Designing a minibinder against Cas2

The surface this binder covers is a face of beta strands, with neighbouring loops, on the CRISPR-associated endoribonuclease Cas2. It mixes nonpolar side chains with polar and charged ones. All structures and binding effects here are computed rather than measured, and may be mistaken.

Target sequence: MLILVTYDVRTSSIGGTKRLRKVSKICQNYGQRVQNSVFECIVDSAQFTELKYTLEKTIDVQEDSLRFYRLGENHKNKVTHIGTKESIDIEDPLIF

Starting binder, 89 residues: HHHHSEEEEKEALKALKKVLKRMIKKGLISKEDAKKLLRIIKKLGISPVKVIKLAKKYSLRQFKGLVFFMLTAAKKGKEQDIIDFFREQ

Modelled complex:
């Protein structure tokens, strides 16, 4: 299956730059970068479960977020979200 | 469920263009990516009202993720995934 992994790590938080580096490195084990904080991964069901678990343990769910978009016909629940759903104002200076 | 007037669609498209312009300024997406997104939305009949509703709920980086989902789906010939996503919104 094709999974697009997107993440938003708050690097201004304590440990944020370390978490960002770890998230990026984990994603590289499963796929290729499309853009900053966006990876394209080709995985089976077991690998997808492992990817979600590993990334969830790496982020801070109070500061960071993950989204997994499933690409392919006949998929239901196209999006899985983990972490903060807080809407960040347009004044967010953090680029990652 | 909601049938949006032509005026609501126009205002939403204007608002979406403003969001995309801000994302370009911040280096989150390119001008080319923004143009491709707008073309995909028009081609697939995706309501700009639905798109801007998500942009207001998401952070700019989360919205960047949605943008690249749509761009990647279109590039891979999986435009039905985009239609299905917005049908569930």
């Amino acid at each position: 299956m094709l999974i697009l992994v997107t993440y938003d790590v708050r690097t201004s938080s304590i440990g944020g730059t370390k978490r960002l580096r770890k998230v990026s490195k984990i994603c590289q084990n499963y796929g290729q970068r499309v853009q900053n904080s966006v990876f394209e991964c080709i995985v089976d069901s077991a690998q997808f479960t492992e990817l979600k678990y590993t990334l969830e343990k790496t982020i801070d769910v109070q500061e960071d977020s993950l989204r997994f978009y499933r690409l392919g016909e006949n998929h239901k629940n196209k999006v899985t979200h983990i972490g903060t759903k807080e809407s960040i104002d347009i004044e967010d200076p953090l680029i990652f | 469920h909601h049938h949006h007037s032509e005026e609501e669609e126009k205002e939403a498209l204007k608002a979406l263009k403003k969001v995309l312009k801000r994302m370009i300024k911040k280096g989150l997406i390119s001008k080319e990516d923004a143009k491709k997104l707008l073309r995909i939305i028009k081609k697939l009949g995706i309501s700009p009202v639905k798109v801007i509703k998500l942009a207001k709920k998401y952070s700019l980086r989360q919205f960047k993720g949605l943008v690249f989902f749509m761009l990647t789906a279109a590039k891979k010939g999986k435009e039905q995934d985009i239609i299905d996503f917005f049908r569930e919104q």

The binder meets this surface mainly through helix 4, the loops on either side and helix 5. Each variant is compared with the reference, meaning the best design so far, which at first is the starting binder.

1. Problem: Binder K56, in helix 3, has a backbone hydrogen bond with target S87. Evaluate how K56R compares with the reference. Solution: It probably matches the reference, which stays. R56 holds no lasting contact, and binder Q62 stops resting against target R67. Neither loss appears to cost much.

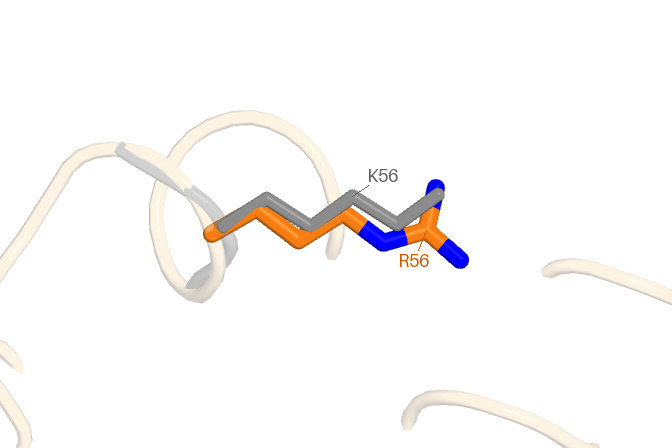
K56R, with no target residue near enough to draw; close-ups show old side chains in gray, new ones in orange and target residues in blue. Throughout, dashed lines are the polar contacts of just the one model drawn; a bond that most other predictions lack is treated as absent in the text.

2. Problem: In binder helix 4, G65 grazes target L4, T6 and Y69, and A73 grazes target L71. Can you tell whether G65N+A73F improves affinity? Solution: No, predicted affinity drops sharply, and the variant is discarded. It cannot be placed reliably on the target. Larger side chains may not fit where the helix lies so near the strands, though either mutation could be responsible.

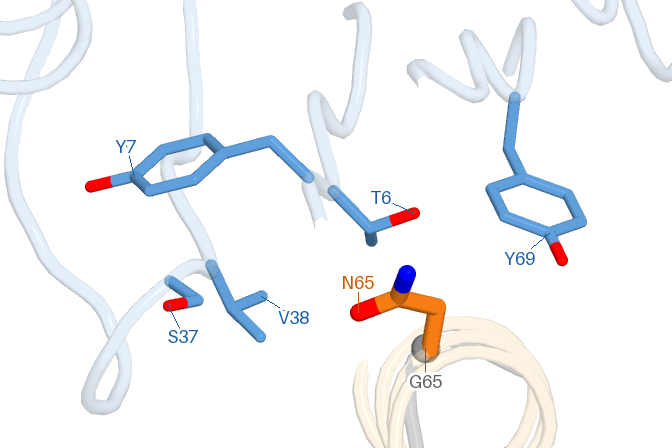
G65N laid onto the reference pose, with target T6, Y7, S37, V38 and Y69.

3. Problem: Binder T72, in helix 4, rests against target L4. What does T72N do to binding? Solution: It greatly weakens predicted binding and is dropped. No dependable arrangement of the complex emerges. Asparagine replaces threonine's branched side chain and methyl group with a polar amide, which probably makes a poor neighbour for leucine.

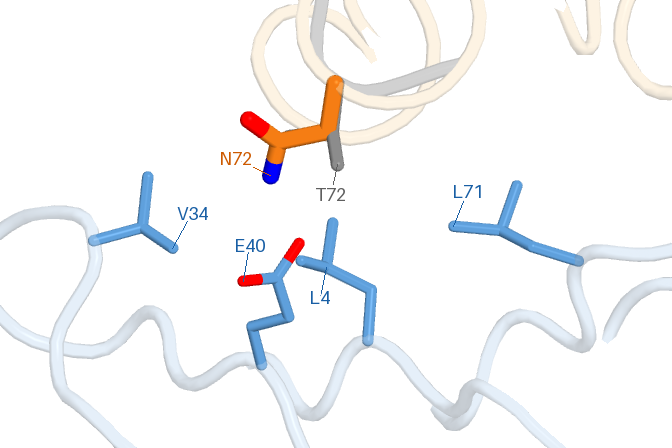
T72N laid onto the reference pose, with target L4, V34, E40 and L71.

4. Problem: Binder F69, in helix 4, lies against target Y69 and L71, while binder K78, in the next loop, meets target L71 and G72. Does F69W+K78Y weaken binding? Solution: No, modelled binding looks unaffected, and the reference stays. Both new rings keep the old partners. W69 also reaches target L4 and K78 and hydrogen-bonds to the backbone of target R70. The binder shifts, its F85 gaining target K78 and its F68 losing target V38, so gains and losses may cancel.

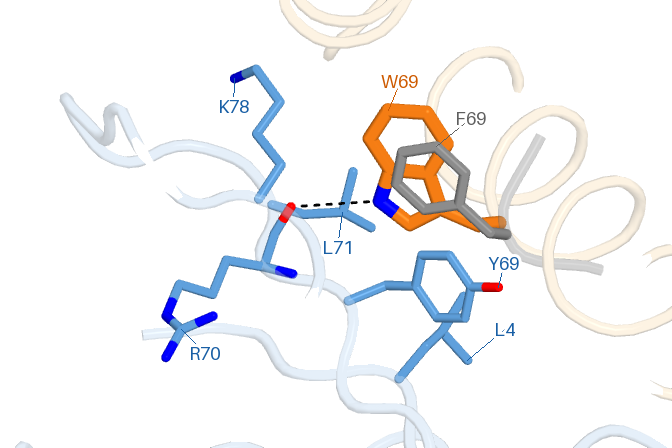
F69W, with target L4, Y69, R70, L71 and K78.

5. Problem: Binder K64, in helix 4, leans on target Q35 and hydrogen-bonds to the backbone of target N36; binder F69 covers target Y69 and L71. What happens to binding with K64Q+F69E? Solution: Binding probably deteriorates severely, and neither mutation is kept. The complex has no trustworthy placement. A carboxylate on a nonpolar patch that accepts phenylalanine or tryptophan is a plausible cause, but losing the lysine may also matter.

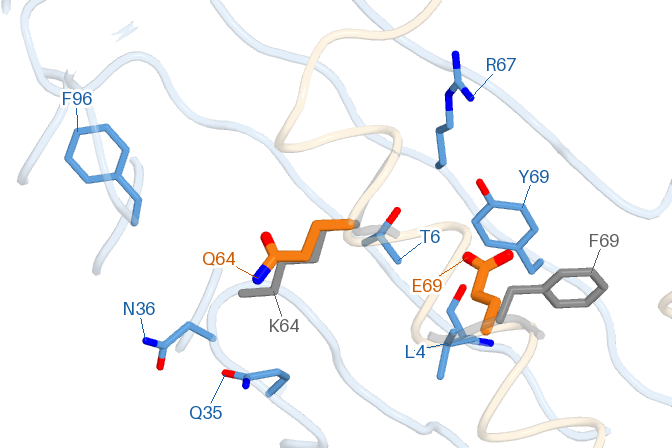
K64Q+F69E laid onto the reference pose, with target L4, T6, Q35, N36, R67, Y69 and F96.

6. Problem: Binder R61, early in helix 4, presses against target D8. Evaluate R61A against the reference. Solution: It probably outperforms the reference and takes its place. A61 still touches target D8, so the contacts do not explain the gain. Arginine had no salt bridge there to lose, and a compact, helix-favoring alanine may simply fit more easily.

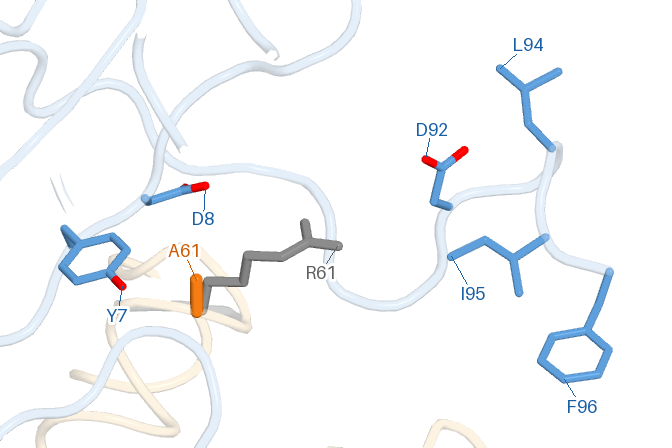
R61A, with target Y7, D8, D92, L94, I95 and F96.

7. Problem: Binder R22, in helix 1, touches E91 in the target's tail. Can you tell whether R22Y improves affinity? Solution: No, predicted affinity is steady, and R22 stays. Y22 meets target I95 instead, and binder V19 picks up target F96. These nonpolar contacts with the tail seem worth about as much as the one they replace.

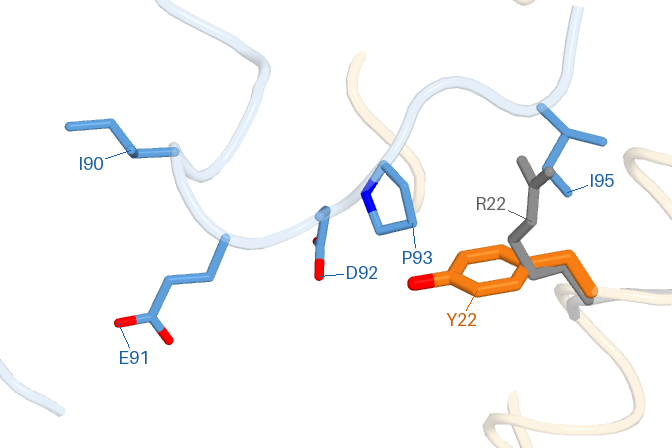
R22Y, with target I90, E91, D92, P93 and I95.

8. Problem: Binder K25, also in helix 1, has no persistent partner on the target. What does K25D do to binding? Solution: Nothing notable; computed binding holds steady, and the reference is unchanged. D25 finds no partner either, which likely explains why reversing the charge matters so little.

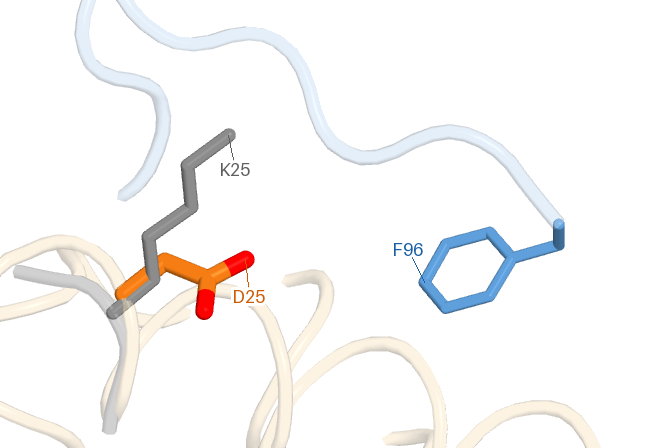
K25D, with target F96.

9. Problem: Binder Y58, in the loop before helix 4, lies along target R67 and hydrogen-bonds to it. Binder F68, within that helix, covers target V34 and Q35. Does Y58L+F68Y weaken binding? Solution: No, it is predicted to strengthen it, and both mutations join R61A in the reference. L58 stays against target R67 without the hydrogen bond. Y68 keeps both partners and adds a hydrogen bond to target Q35, while binder L66 gains target Y69. A ring with a hydroxyl plausibly suits the mixed valine and glutamine surface, but neither mutation can be credited alone.

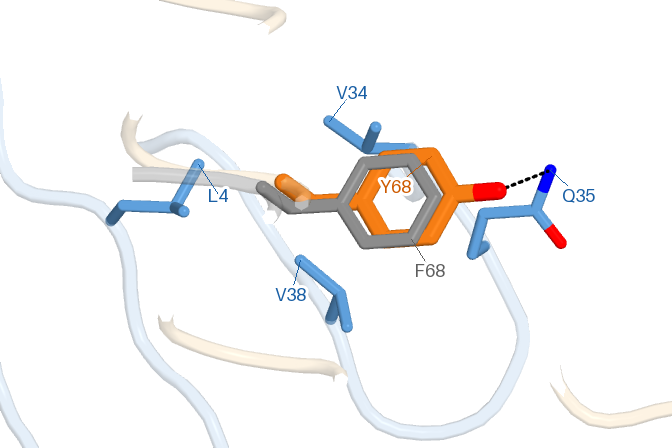
F68Y, with target L4, V34, Q35 and V38.

10. Problem: In this reference, binder K78 only brushes target L71 and G72. What happens to binding with K78Y alone? Solution: Binding probably improves, and Y78 is carried forward. The ring settles against both residues and reaches target L2. Binder Q62 gains a hydrogen bond to the backbone of target T6, while binder D81 loses its packing against target G72. A broad ring likely covers the leucines better than lysine does. Variant 4 showed no predicted gain with Y78, so its benefit may depend on F69 or the mutations adopted since.

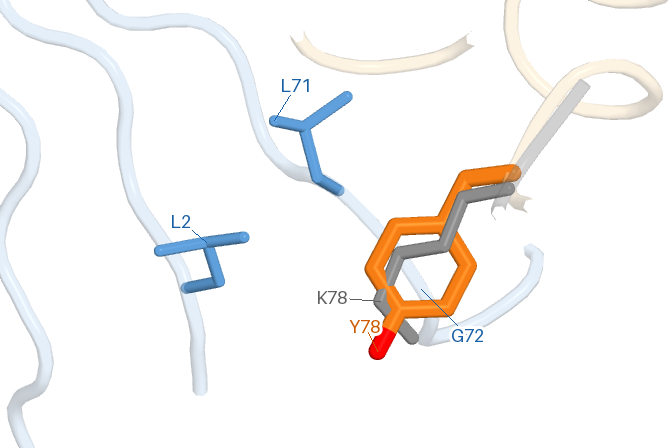
K78Y, with target L2, L71 and G72.

11. Problem: Binder F85, in helix 5, contacts target Y69, K78 and V79. Evaluate how F85Y compares with the reference. Solution: It probably matches the reference, so F85 stays. Y85 keeps target V79 and hydrogen-bonds to target R67, but gives up the other two partners. The new bond seems merely to offset the lost packing.

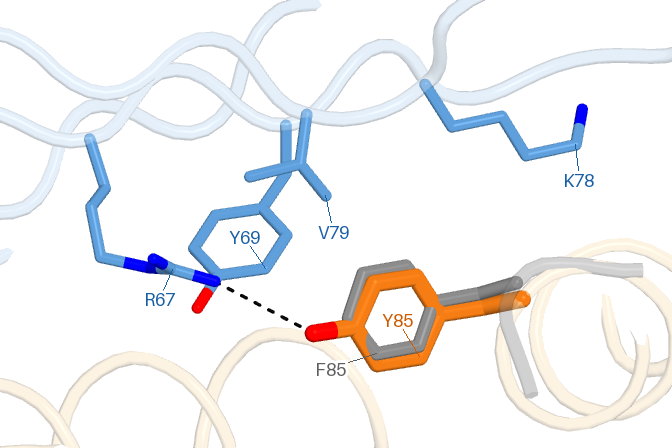
F85Y, with target R67, Y69, K78 and V79.

12. Problem: Binder K76, in helix 4, rests on target L2 and forms a salt bridge with target E40. Can you tell whether K76Y improves affinity? Solution: No, predicted affinity drops, and K76 stays. Y76 touches both residues and hydrogen-bonds to E40. Binder K75 takes over the salt bridge, binder T72 also meets E40, and binder Y68 gains target V38. Farther off, binder L58 loses target R67 and its backbone bond to target I88, and binder S59 loses its bond to target D8. A neutral ring probably replaces lysine poorly beside glutamate and may unsettle the wider fit.

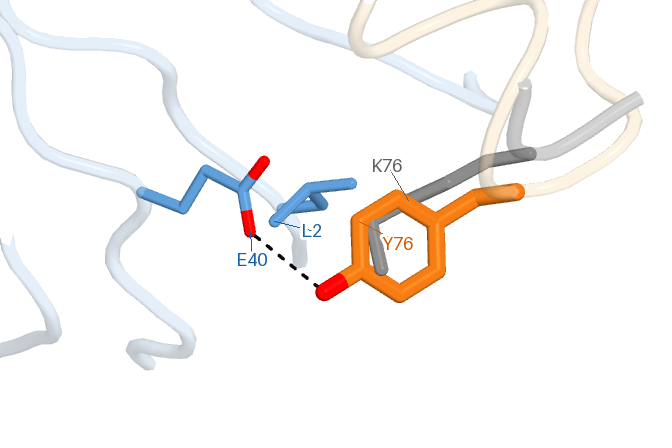
K76Y, with target L2 and E40.

13. Problem: Binder K56 now lies against target I90. What does K56R do to binding in this setting? Solution: Nothing notable; predicted binding holds steady, and K56 stays. R56 only skims target S87, I88 and L94. As in variant 1, this position's contact seems to contribute little.

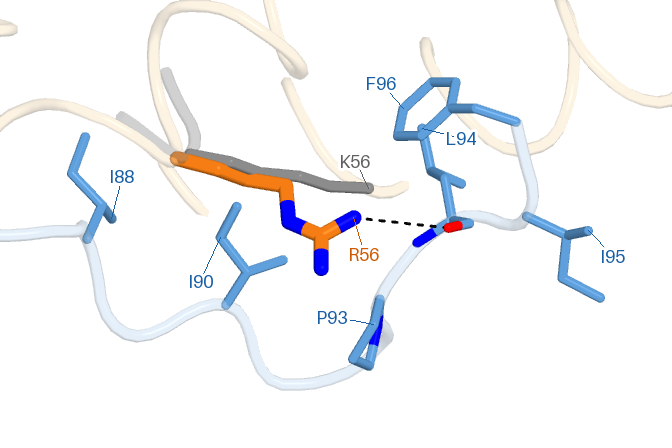
K56R, with target I88, I90, P93, L94, I95 and F96.

14. Problem: Binder S59, in the loop before helix 4, hydrogen-bonds to target D8 and pairs backbone to backbone with target E86. Does S59G weaken binding? Solution: No, computed binding looks unaffected, and the reference stands. G59 just grazes target S87 and L94. Binder L58 and L60 lose their hold on target I88, while binder Y68 gains target V34. The contacts do not explain why so much can be lost so cheaply.

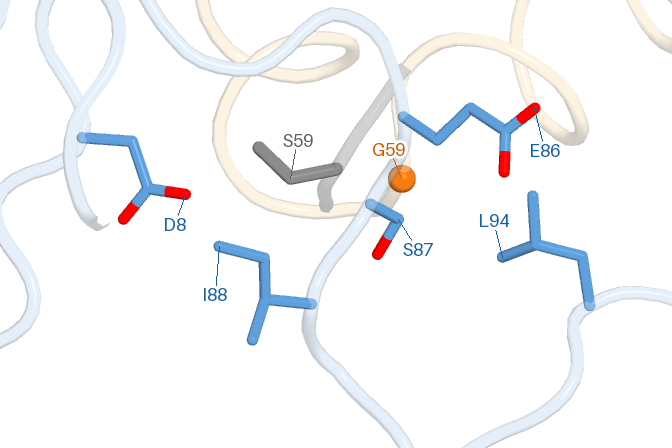
S59G, with target D8, E86, S87, I88 and L94.

15. Problem: Binder T72 still sits against target L4. What happens to binding with T72I? Solution: Binding probably stays level, and T72 is retained. I72 keeps target L4 and adds target V34, while binder Q62 gains target Y7. Taken with T72N, this suggests that the site needs a branched, at least partly nonpolar side chain, and that threonine's hydroxyl is dispensable.

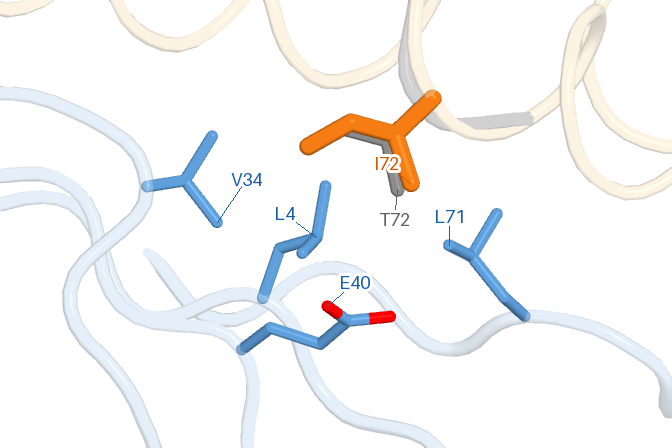
T72I, with target L4, V34, E40 and L71.

16. Problem: Binder K56 touches target I90, and binder K76 meets target L2 and forms its salt bridge with target E40. Evaluate K56R+K76Y against the reference. Solution: It probably underperforms the reference by a wide margin and is dropped. R56 has no lasting partner. Y76 touches target L2 and hydrogen-bonds to target E40, as binder T72 now does too. Binder Y68 gains target V38, and binder L58 and S59 suffer the same losses as in variant 12. The single mutations point to K76Y as the main liability, though the contacts do not explain why the pair fares worse still.

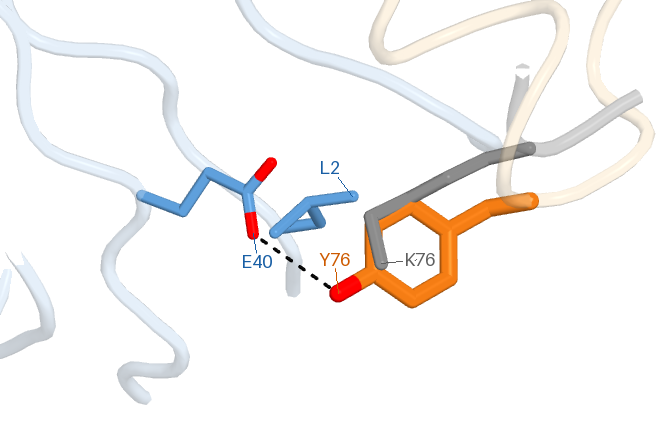
K76Y in the double variant, with target L2 and E40.

The best design overall is variant 10, carrying Y58L+R61A+F68Y+K78Y. It is predicted to bind far better than the starting binder, with a confidently modelled interface.

Final binder: HHHHSEEEEKEALKALKKVLKRMIKKGLISKEDAKKLLRIIKKLGISPVKVIKLAKKLSLAQFKGLVYFMLTAAKKGYEQDIIDFFREQ

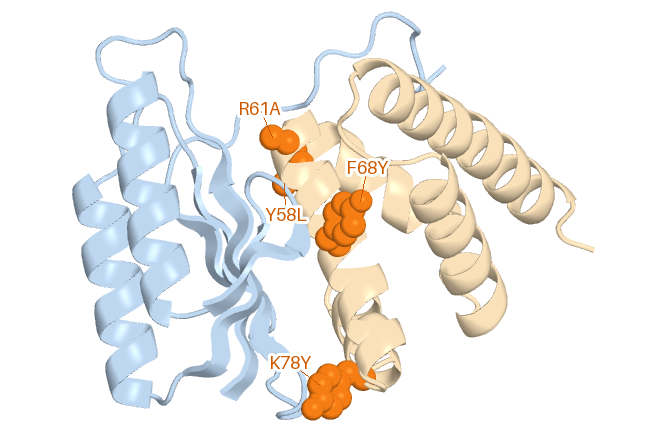
The whole final complex, with the target pale blue, the binder pale orange and side chains that differ from the start as orange spheres.

The predictions favor a binder that covers the target's nonpolar strand residues with rings and branched side chains. At the binder positions involved, that means F69 against target Y69 and L71, threonine or isoleucine at 72 against target L4, Y78 over target L2, L71 and G72, and an aromatic residue at 85 against target V79.

Around that patch, they favor binder K76 paired with target E40, alanine over arginine at binder 61 beside target D8, and binder L58 and Y68 together, against target R67 and Q35 respectively. The final model also has hydrogen bonds from binder Q62 to target T6 and S65, from binder K64 to the backbone of target N36, and a salt bridge from binder D81 to target K78, none tested by a single mutation. Binder positions 22, 25, 56 and 59 tolerate the single changes tried.

The predictions argue against asparagine at binder 72, tyrosine at binder 76, enlarging binder G65 and A73 together, and K64Q+F69E. Extra contacts alone do not reliably improve predicted binding on this surface.